# Designing a nanobody against a bacterial MmcQ/YjbR family DNA-binding protein

Target, the MmcQ/YjbR family protein: MRANDFRRIALRMTDAIEGAHMGHPDFRVNGRIFATLHPDNKYGMVKLTPDAQQKFVRENPSSFTPENGAWGRQGCTRVQLTAVDEDTLGEAMTLAWQDAVKKRAAGRSKIKRPASPRRPSRKR

Starting nanobody, numbered sequentially along the chain: QVQLQESGGGLVQAGGSLRLSCAASGNTSLIGIMGWYRQAPGKEREFVAGIEGDYIFYADSVKGRFTISRDNAKNTVYLQMNSLKPEDTAVYYCAALHVKDMEFYWGQGTQVTVSS

Structure prediction before any mutation:
């Protein structure tokens, strides 16, 4: 799959909007990020529950791997766009969206301003 | 749940320097990204600088003048602002992205005023 396919699938989720942070396109529902695209357009990320992540990684190891460190331990899951098929990505994306919507009901508002969408400016 | 406390703002003459600090408390082991945004009067909040692990990001308008750094032992992020210009005048907000919630947390802001 290509980055634009990933973007299309993410934006079909109810109330999903595209934003950006730190040079990464992201996809949000109610202010929560459920998916991202890497700037190089080779990888995506979906935020799964740790249990769902474990299942997807086990059953589709060429397409799904945990992100490093605390990201991976909390369910952030790298998607290899060249290996993943549309149906499997659609399933993972739906679960990521569902998890973000559930956390809206449990989360508490903070005094804050949402981050504005930004164009990437990466120093490395 | 993360709480962010900024400090180090103030009034400075153009060409001067300031160092901002942002101390994080609460569930700090789950912070994946920390950074700085700013909002000038009548403008939208804009990205300034951020840290994700070993990766550092700057807005084009501050490259070469501002330096972001992190002290992991203190859960504190710093913004060293050099060669300050009147257009750097803004409220500076510390921001953190929490890896579990996937939501940004914000400090209350610190005023930076650069006089000509």
């Amino acid at each position: 799959m290509r980055a634009n396919d990933f973007r299309r699938i993410a934006l079909r989720m109810t109330d999903a909007i595209e934003g950006a942070h730190m040079g990464h396109p992201d996809f949000r529902v109610n202010g929560r990020i459920f998916a991202t695209l890497h700037p190089d357009n080779k990888y995506g990320m979906v935020k799964l529950t740790p249990d769902a992540q474990q299942k997807f990684v086990r059953e589709n190891p060429s397409s799904f791997t945990p992100e490093n460190g605390a990201w991976g331990r909390q369910g952030c899951t790298r998607v290899q766009l060249t290996a993943v098929d549309e149906d499997t990505l659609g399933e993972a994306m739906t679960l990521a969206w569902q998890d973000a919507v559930k956390k809206r009901a449990a989360g508490r508002s903070k005094i804050k301003r949402p981050a504005s969408p930004r164009r990437p400016s990466r120093k490395r | 749940q993360v709480q962010l406390q900024e400090s180090g703002g103030g009034l400075v003459q153009a060409g001067g320097s300031l160092r901002l600090s942002c101390a994080a408390s609460g569930n700090t082991s789950l912070i994946g990204i920390m950074g700085w945004y700013r909002q000038a009067p009548g403008k939208e909040r804009e990205f300034v600088a951020g840290i994700e692990g070993d990766y550092i990001f700057y807005a084009d308008s501050v490259k070469g003048r501002f330096t972001i750094s992190r002290d992991n032992a203190k859960n504190t992020v710093y913004l060293q602002m050099n060669s300050l210009k009147p257009e750097d005048t803004a409220v500076y907000y510390c921001a953190a992205l929490h890896v579990k919630d996937m939501e940004f947390y914000w400090g209350q802001g610190t005023q930076v005023t650069v006089s000509s």

Every structure and binding outcome here is predicted by computation, not measured.

## Candidate 1

Problem: Binder Leu97 in CDR3 packs against target Ile33 and Trp71, Phe104 meets target His21, and Tyr55 in CDR2 has no steady contact. Is p.Tyr55Glu/p.Leu97Trp/p.Phe104Gln predicted to bind more strongly than the start?

Solution: No, it appears far weaker, with no reliable pose. Tryptophan may crowd a leucine-sized space, and glutamine gives up aromatic packing. The start remains the current lead.

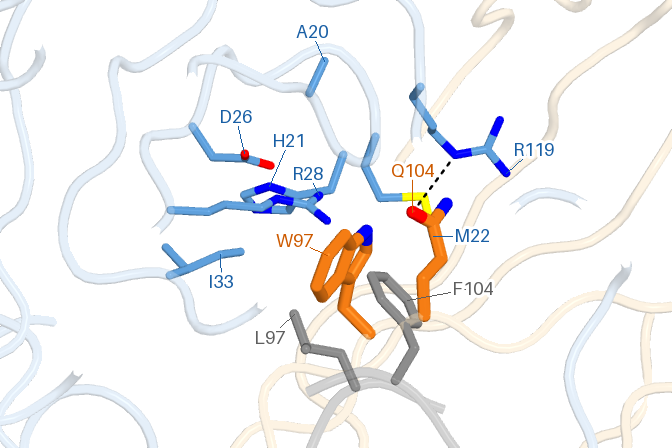
Binder p.Leu97Trp/p.Phe104Gln near target His21, Met22 and Ile33, with old side chains gray, new ones orange and target residues blue. Here and below, any dashes link polar atoms that lie close in one sampled model; the text counts only contacts that most of the models share.

## Candidate 2

Problem: Binder Glu52 grazes target His24 and Trp71, while His98 has no steady partner. Lys100 lies against target Gln74 and hydrogen-bonds through its backbone to target Lys47 and Lys103. Is p.Glu52Lys/p.His98Asn/p.Lys100Val a good or bad idea?

Solution: A good idea: predicted affinity rises, and this becomes the current lead. Lys52 packs against target Met22 and Trp71. Val100 keeps the old contacts while removing a positive charge near two target lysines. Either change could help.

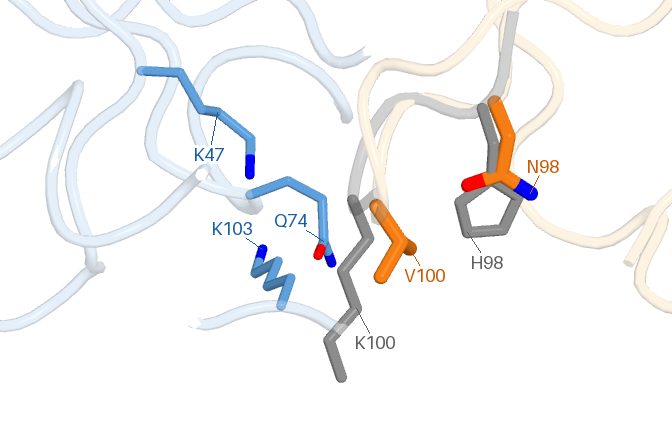
Binder p.His98Asn/p.Lys100Val near target Lys47, Gln74 and Lys103.

## Candidate 3

Problem: Binder Asp101 and Glu103 now only brush target Arg32, and Tyr58 has no steady contact. Does p.Tyr58Lys/p.Asp101Tyr/p.Glu103Asp retain less affinity than the current lead?

Solution: Yes, far less is predicted. Tyr101 packs against target Arg32 and Lys103, and Asp103 forms a salt bridge with that arginine. However, the pose shifts and binder Phe57 leaves target Met22, which may outweigh those gains.

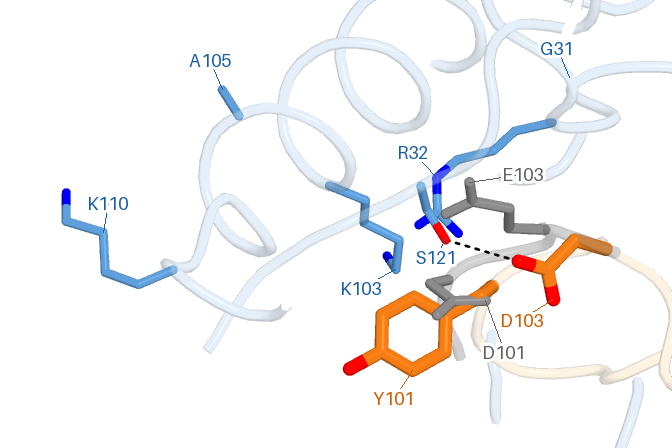
Binder p.Asp101Tyr/p.Glu103Asp near target Gly31, Arg32 and Lys103.

## Candidate 4

Problem: Binder Leu97 and Val99 touch target Trp71, while Val99 and Val100 touch target Gln74. Does p.Leu97Tyr/p.Val99Thr/p.Val100Trp show enhanced affinity?

Solution: No, predicted affinity is greatly diminished, and no dependable pose emerges. Two large rings and a polar threonine may fit poorly where compact hydrocarbon side chains sat.

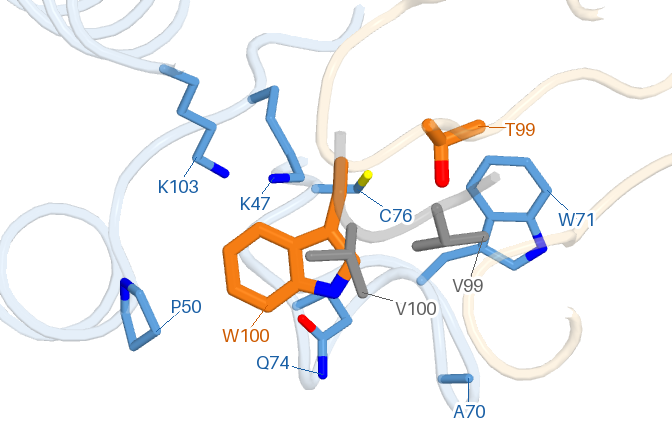
Binder p.Val99Thr/p.Val100Trp, overlaid on the earlier pose, near target Lys47, Trp71 and Gln74.

## Candidate 5

Problem: Binder Phe57 rests on target Met22, Val99 meets target Trp71 and Gln74, and Ile56 has no steady contact. Is p.Ile56Lys/p.Phe57Lys/p.Val99Ile predicted to bind more strongly?

Solution: Yes, it appears stronger and becomes the current lead. In a shifted pose, Ile99 also reaches target Ala70, and Lys57 covers target Met22 and Gly23. Binder Tyr55 joins them at target Met22, and Glu103 pairs with target Arg113. Fuller packing is a plausible cause, though no replacement is isolated.

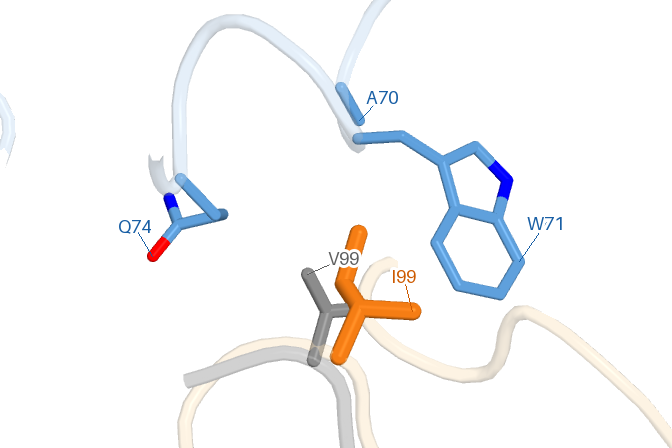
Binder p.Val99Ile with target Ala70, Trp71 and Gln74.

## Candidate 6

Problem: Binder Ile51 skims target Met22, Lys57 packs against it, and Leu97 sits on target Ile33 and Trp71. How about p.Ile51Asp/p.Lys57Glu/p.Leu97Thr: good idea or bad?

Solution: A bad idea: predicted binding drops sharply, with no credible pose. Two acids and a short polar residue probably suit these nonpolar surfaces poorly.

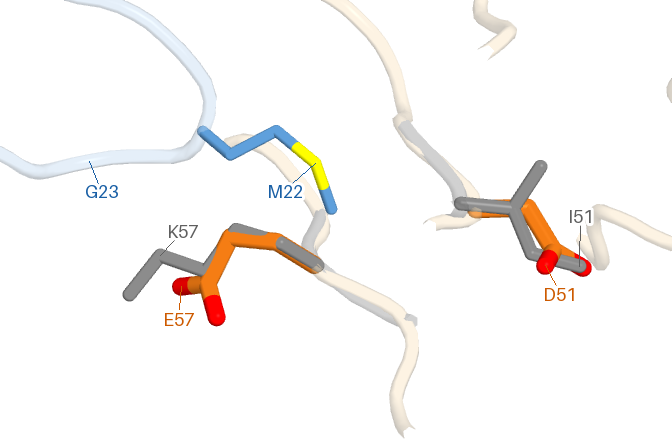
Binder p.Ile51Asp/p.Lys57Glu, overlaid on the earlier pose, near target Met22 and Gly23.

## Candidate 7

Problem: Binder Tyr55 touches target Met22, Leu97 touches target Ile33 and Trp71, and Phe104 touches target His21 and Arg28. Does p.Tyr55Asp/p.Leu97Met/p.Phe104Leu retain less affinity?

Solution: Yes, much less is expected. The binder shifts, Asp55 loses contact, Met97 trades target Ile33 for His21, and Leu104 merely grazes target Met22. Losing two aromatic faces may loosen the fit.

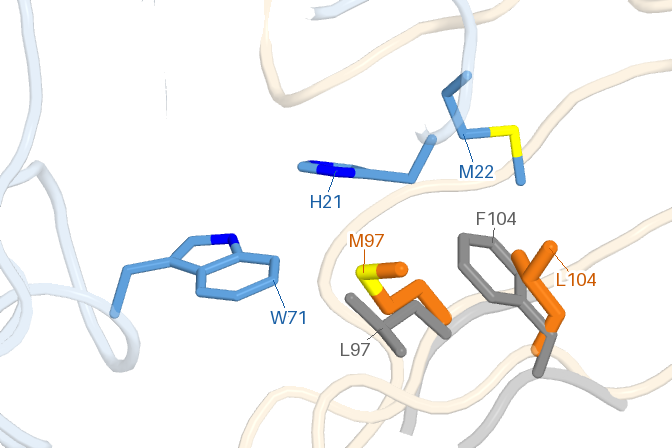
Binder p.Leu97Met/p.Phe104Leu near target His21, Met22 and Trp71, with the old binder overlaid on the new pose.

## Candidate 8

Problem: Binder Asp101 hydrogen-bonds through its backbone to target Arg32. Does p.Asp101Ser show enhanced affinity?

Solution: No, computed affinity is greatly diminished. Ser101 has no steady contact, and binder Lys52, Tyr55 and Lys57 all slip off target Met22. Although the lost bond uses the backbone, the acidic side chain may position the loop beside the positive arginine.

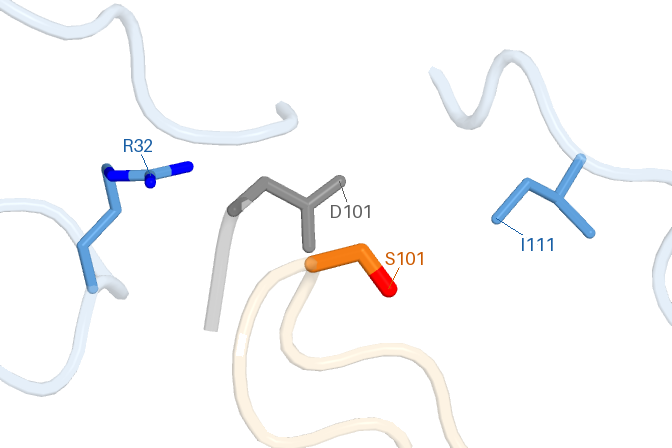
Binder p.Asp101Ser near target Arg32 and Ile111.

## Candidate 9

Problem: Binder Glu103 forms salt bridges with target Arg32 and Arg113. Is p.Glu103Pro predicted to bind more strongly?

Solution: No, it appears far weaker and finds no convincing pose. Proline removes the charge, but it also restricts the backbone and lacks an amide hydrogen, so it may distort CDR3.

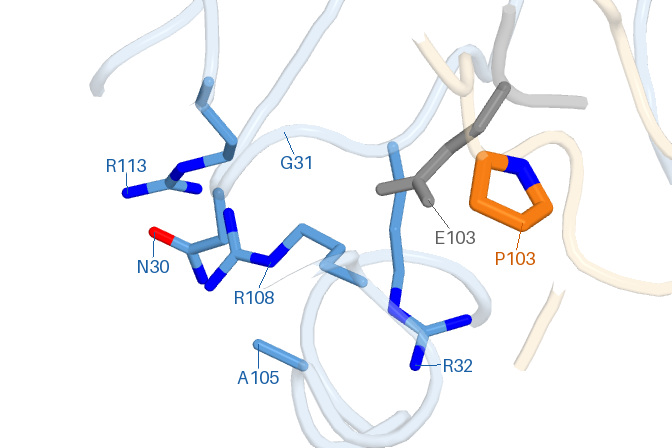
Binder p.Glu103Pro near target Gly31, Arg32 and Arg113.

## Candidate 10

Problem: In CDR1, binder Gly32 skims target Trp71, and Ile33 packs against both that ring and target Met22. Tyr55 also meets the methionine. Is p.Gly32Arg/p.Ile33Val/p.Tyr55His a good or bad idea?

Solution: A bad idea, as predicted binding falls steeply. Arg32 reaches target Trp71 and the Asn68 backbone, but Val33 loses the tryptophan and His55 moves to target Pro39. Added bulk at 32 may displace the binder.

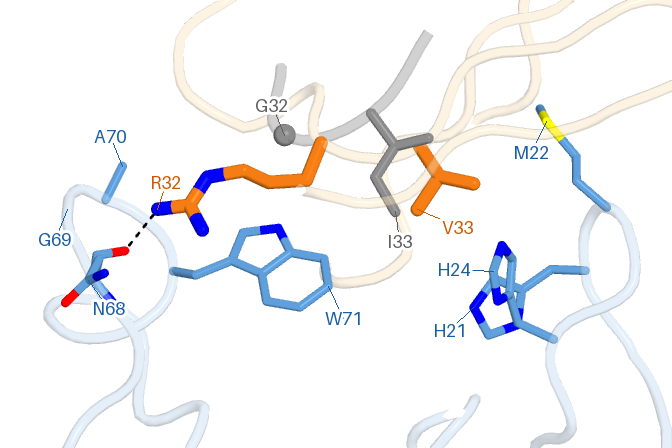
Binder p.Gly32Arg/p.Ile33Val near target Met22, Asn68 and Trp71.

## Candidate 11

Problem: Binder Glu103 still pairs with target Arg32 and Arg113. Does p.Glu103Leu retain less affinity?

Solution: No, it is predicted to hold more and becomes the current lead. Leu103 packs against target Gly31 and Arg32. Exposed salt bridges often contribute little, so covering the glycine and the arginine's hydrocarbon stem may be worth more. This also suggests that proline's trouble was not simply lost charge.

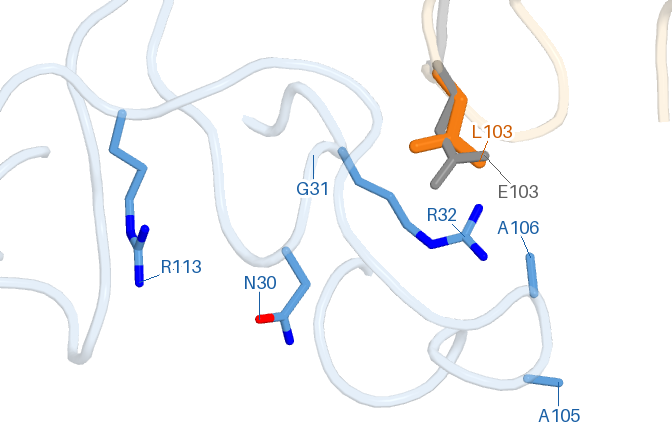
Binder p.Glu103Leu near target Gly31, Arg32 and Arg113.

## Candidate 12

Problem: Binder Gly50 in CDR2 lightly touches target Met22. Does p.Gly50Ile show enhanced affinity?

Solution: No, predicted affinity is diminished. Ile50 packs against the methionine, but the pose shifts and binder Phe47, Lys52 and Tyr55 lose it. Glycine probably leaves room for this target side chain.

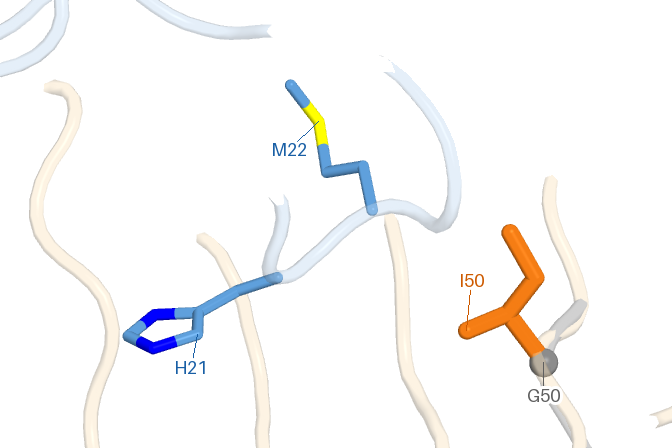
Binder p.Gly50Ile near target His21 and Met22, with the old binder overlaid on the new pose.

## Candidate 13

Problem: Binder Lys52, Tyr55 and Lys57 surround target Met22, and Lys52 also reaches target Trp71. Is p.Lys52Asp/p.Tyr55Phe/p.Lys57Gly predicted to bind more strongly?

Solution: No, it appears weaker. In a shifted pose, Asp52 keeps only the tryptophan, while Phe55 and Gly57 just brush the methionine. The long lysine stems probably supplied useful nonpolar cover.

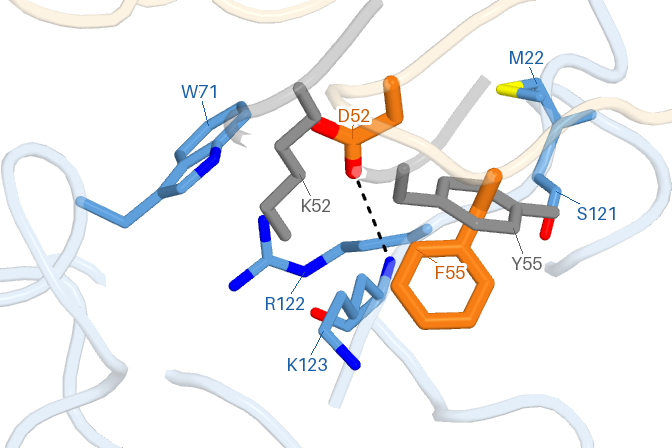
Binder p.Lys52Asp/p.Tyr55Phe near target Met22 and Trp71.

## Candidate 14

Problem: Binder Ile33, Tyr55 and Lys57 all contact target Met22, with Ile33 also on target Trp71. Good idea or bad: p.Ile33Pro/p.Tyr55Met/p.Lys57Arg?

Solution: A bad idea, since modelled binding drops. Yet the packing persists, Pro33 adds target His21, and Arg57 hydrogen-bonds to the target Met22 backbone. The contacts do not explain the loss.

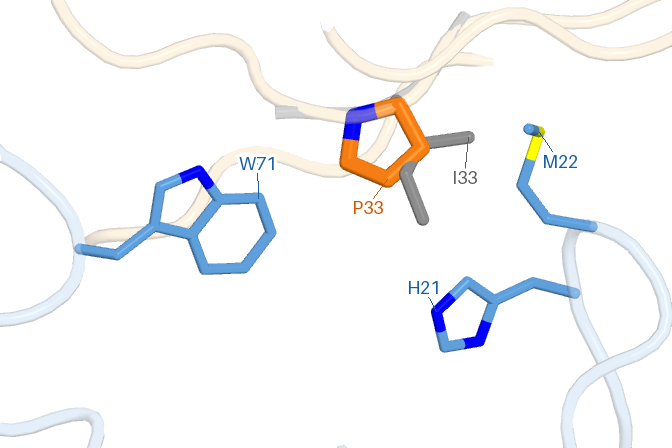
Binder p.Ile33Pro near target His21, Met22 and Trp71, with the old binder overlaid on the new pose.

## Candidate 15

Problem: Binder Leu103 covers target Gly31 and Arg32, Ile51 skims target Met22, and Tyr105 has no steady contact. Does p.Ile51Thr/p.Leu103Pro/p.Tyr105Arg retain less affinity?

Solution: Yes, far less is predicted. The pose moves, and Pro103 only grazes leucine's former partners. Binder Asp101 gains a salt bridge to target Arg32, apparently too little to compensate. Proline is again a suspect.

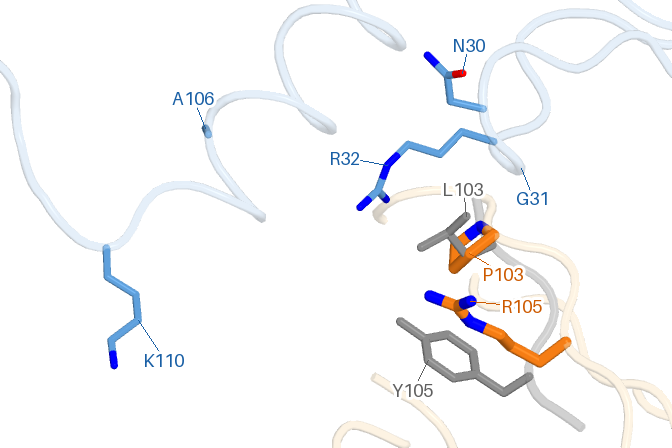
Binder p.Leu103Pro/p.Tyr105Arg near target Gly31 and Arg32.

## Candidate 16

Problem: Binder Lys52 spans target Met22 and Trp71. Does p.Lys52Phe show enhanced affinity?

Solution: No, computed affinity is diminished. Phe52 touches the same partners, so contacts alone give no explanation. Lysine's flexibility or charge may suit this spot better than a rigid ring.

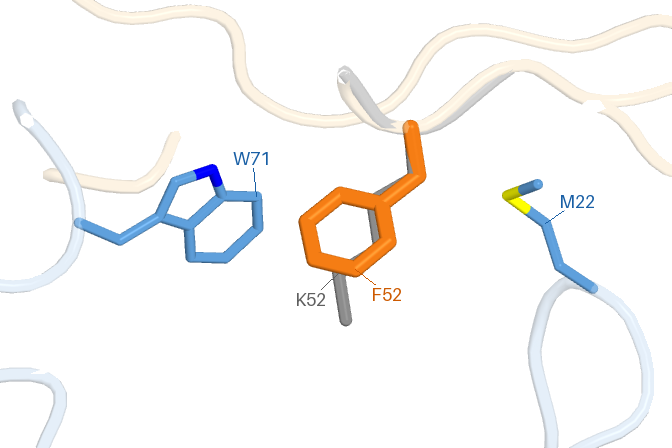
Binder p.Lys52Phe with target Met22 and Trp71, the old binder overlaid on the new pose.

## Candidate 17

Problem: Binder Ile99 packs against target Ala70, Trp71 and Gln74. Gly50 skims target Met22, and Val100 now only brushes target Lys47, Gln74 and Lys103. Is p.Gly50Val/p.Ile99Tyr/p.Val100Asn predicted to bind more strongly?

Solution: No, it appears far weaker. Val50 meets target Met22, and Tyr99 trades target Ala70 and Gln74 for Cys76. Binder Lys57 and Leu97 lose target Met22 and Trp71, respectively, suggesting that extra bulk pushes the binder aside.

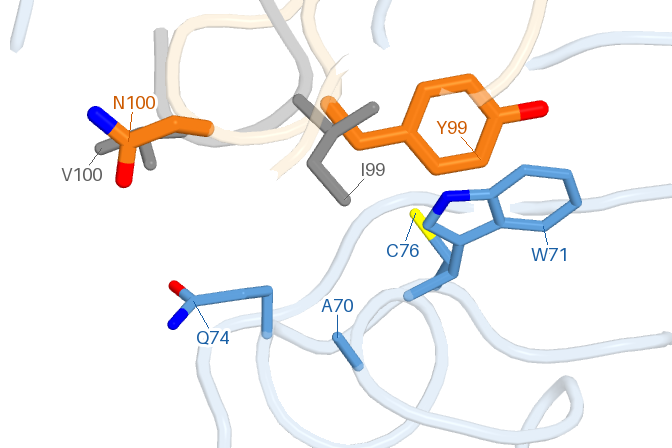
Binder p.Ile99Tyr/p.Val100Asn near target Ala70, Trp71, Gln74 and Cys76.

## Candidate 18

Problem: Binder Tyr55 leans on target Met22. Is p.Tyr55Phe a good or bad idea?

Solution: Neither, really. Predicted binding holds about steady, and the current lead stays. Phe55 keeps the contact despite a shifted pose, so the hydroxyl seems dispensable.

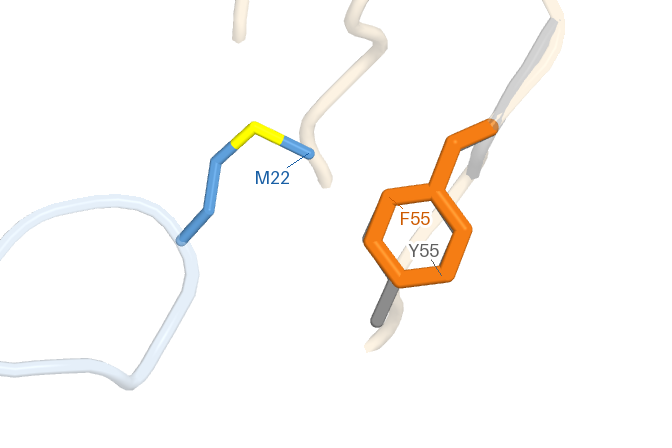
Binder p.Tyr55Phe with target Met22, the old binder overlaid on the new pose.

## Candidate 19

Problem: Binder Gly32 skims target Trp71, Lys57 meets target Met22, and Leu103 covers target Gly31 and Arg32. Does p.Gly32His/p.Lys57Arg/p.Leu103Glu retain less affinity?

Solution: Yes, much less is expected. His32 packs against target Trp71, while Arg57 moves to target Gly23 and His24, and Glu103 to target Lys110. Binder Ile33 loses the tryptophan, and Lys52 and Tyr55 lose the methionine, probably costing more than the new contacts repay.

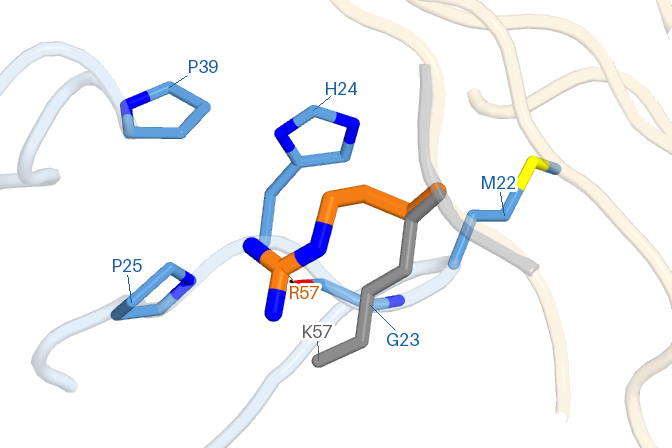
Binder p.Lys57Arg near target Met22, Gly23 and His24, with the old binder overlaid on the new pose.

## What this target wants

The best design is candidate 11, which carries forward the replacements of candidates 2 and 5. It has a confidently modelled interface and is predicted to bind far better than the start.

Final sequence: QVQLQESGGGLVQAGGSLRLSCAASGNTSLIGIMGWYRQAPGKEREFVAGIKGDYKKYADSVKGRFTISRDNAKNTVYLQMNSLKPEDTAVYYCAALNIVDMLFYWGQGTQVTVSS

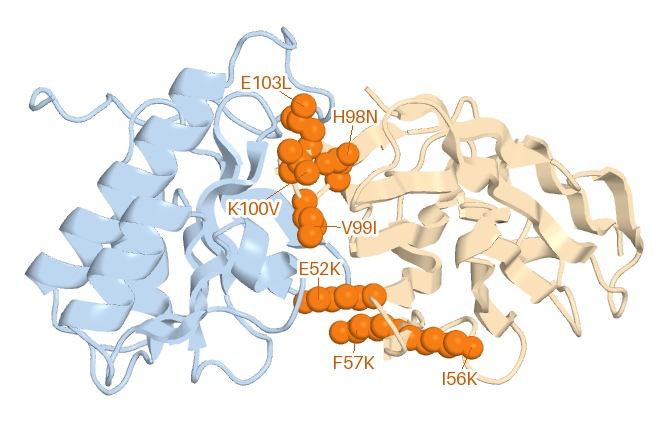
The final complex, with the target pale blue, the binder pale orange and side chains that differ from the start as orange spheres.

The predictions favor enclosing target Met22 with binder Ile33, Phe47, flexible lysines at 52 and 57, and either tyrosine or phenylalanine at 55, while Gly50 leaves room.

In CDR3, they favor medium-sized hydrophobic side chains: Leu97 against target Ile33 and Trp71, and Ile99 against target Ala70, Trp71 and Gln74. Binder Met102, never varied, pairs backbones with target Ile33, while the Phe104 ring covers target His21, Arg28 and Ile33. Around target Arg32, the preferred combination is an acidic Asp101 and a nonpolar Leu103.

Single replacements argue against isoleucine at binder position 50, phenylalanine at 52, serine at 101 and proline at 103. Combined replacements suggest, less firmly, avoiding bulk at 32, large rings at 97 and 99, and acids around target Met22. New contacts are seldom predicted to pay off when they pull the binder's existing ones away from that methionine.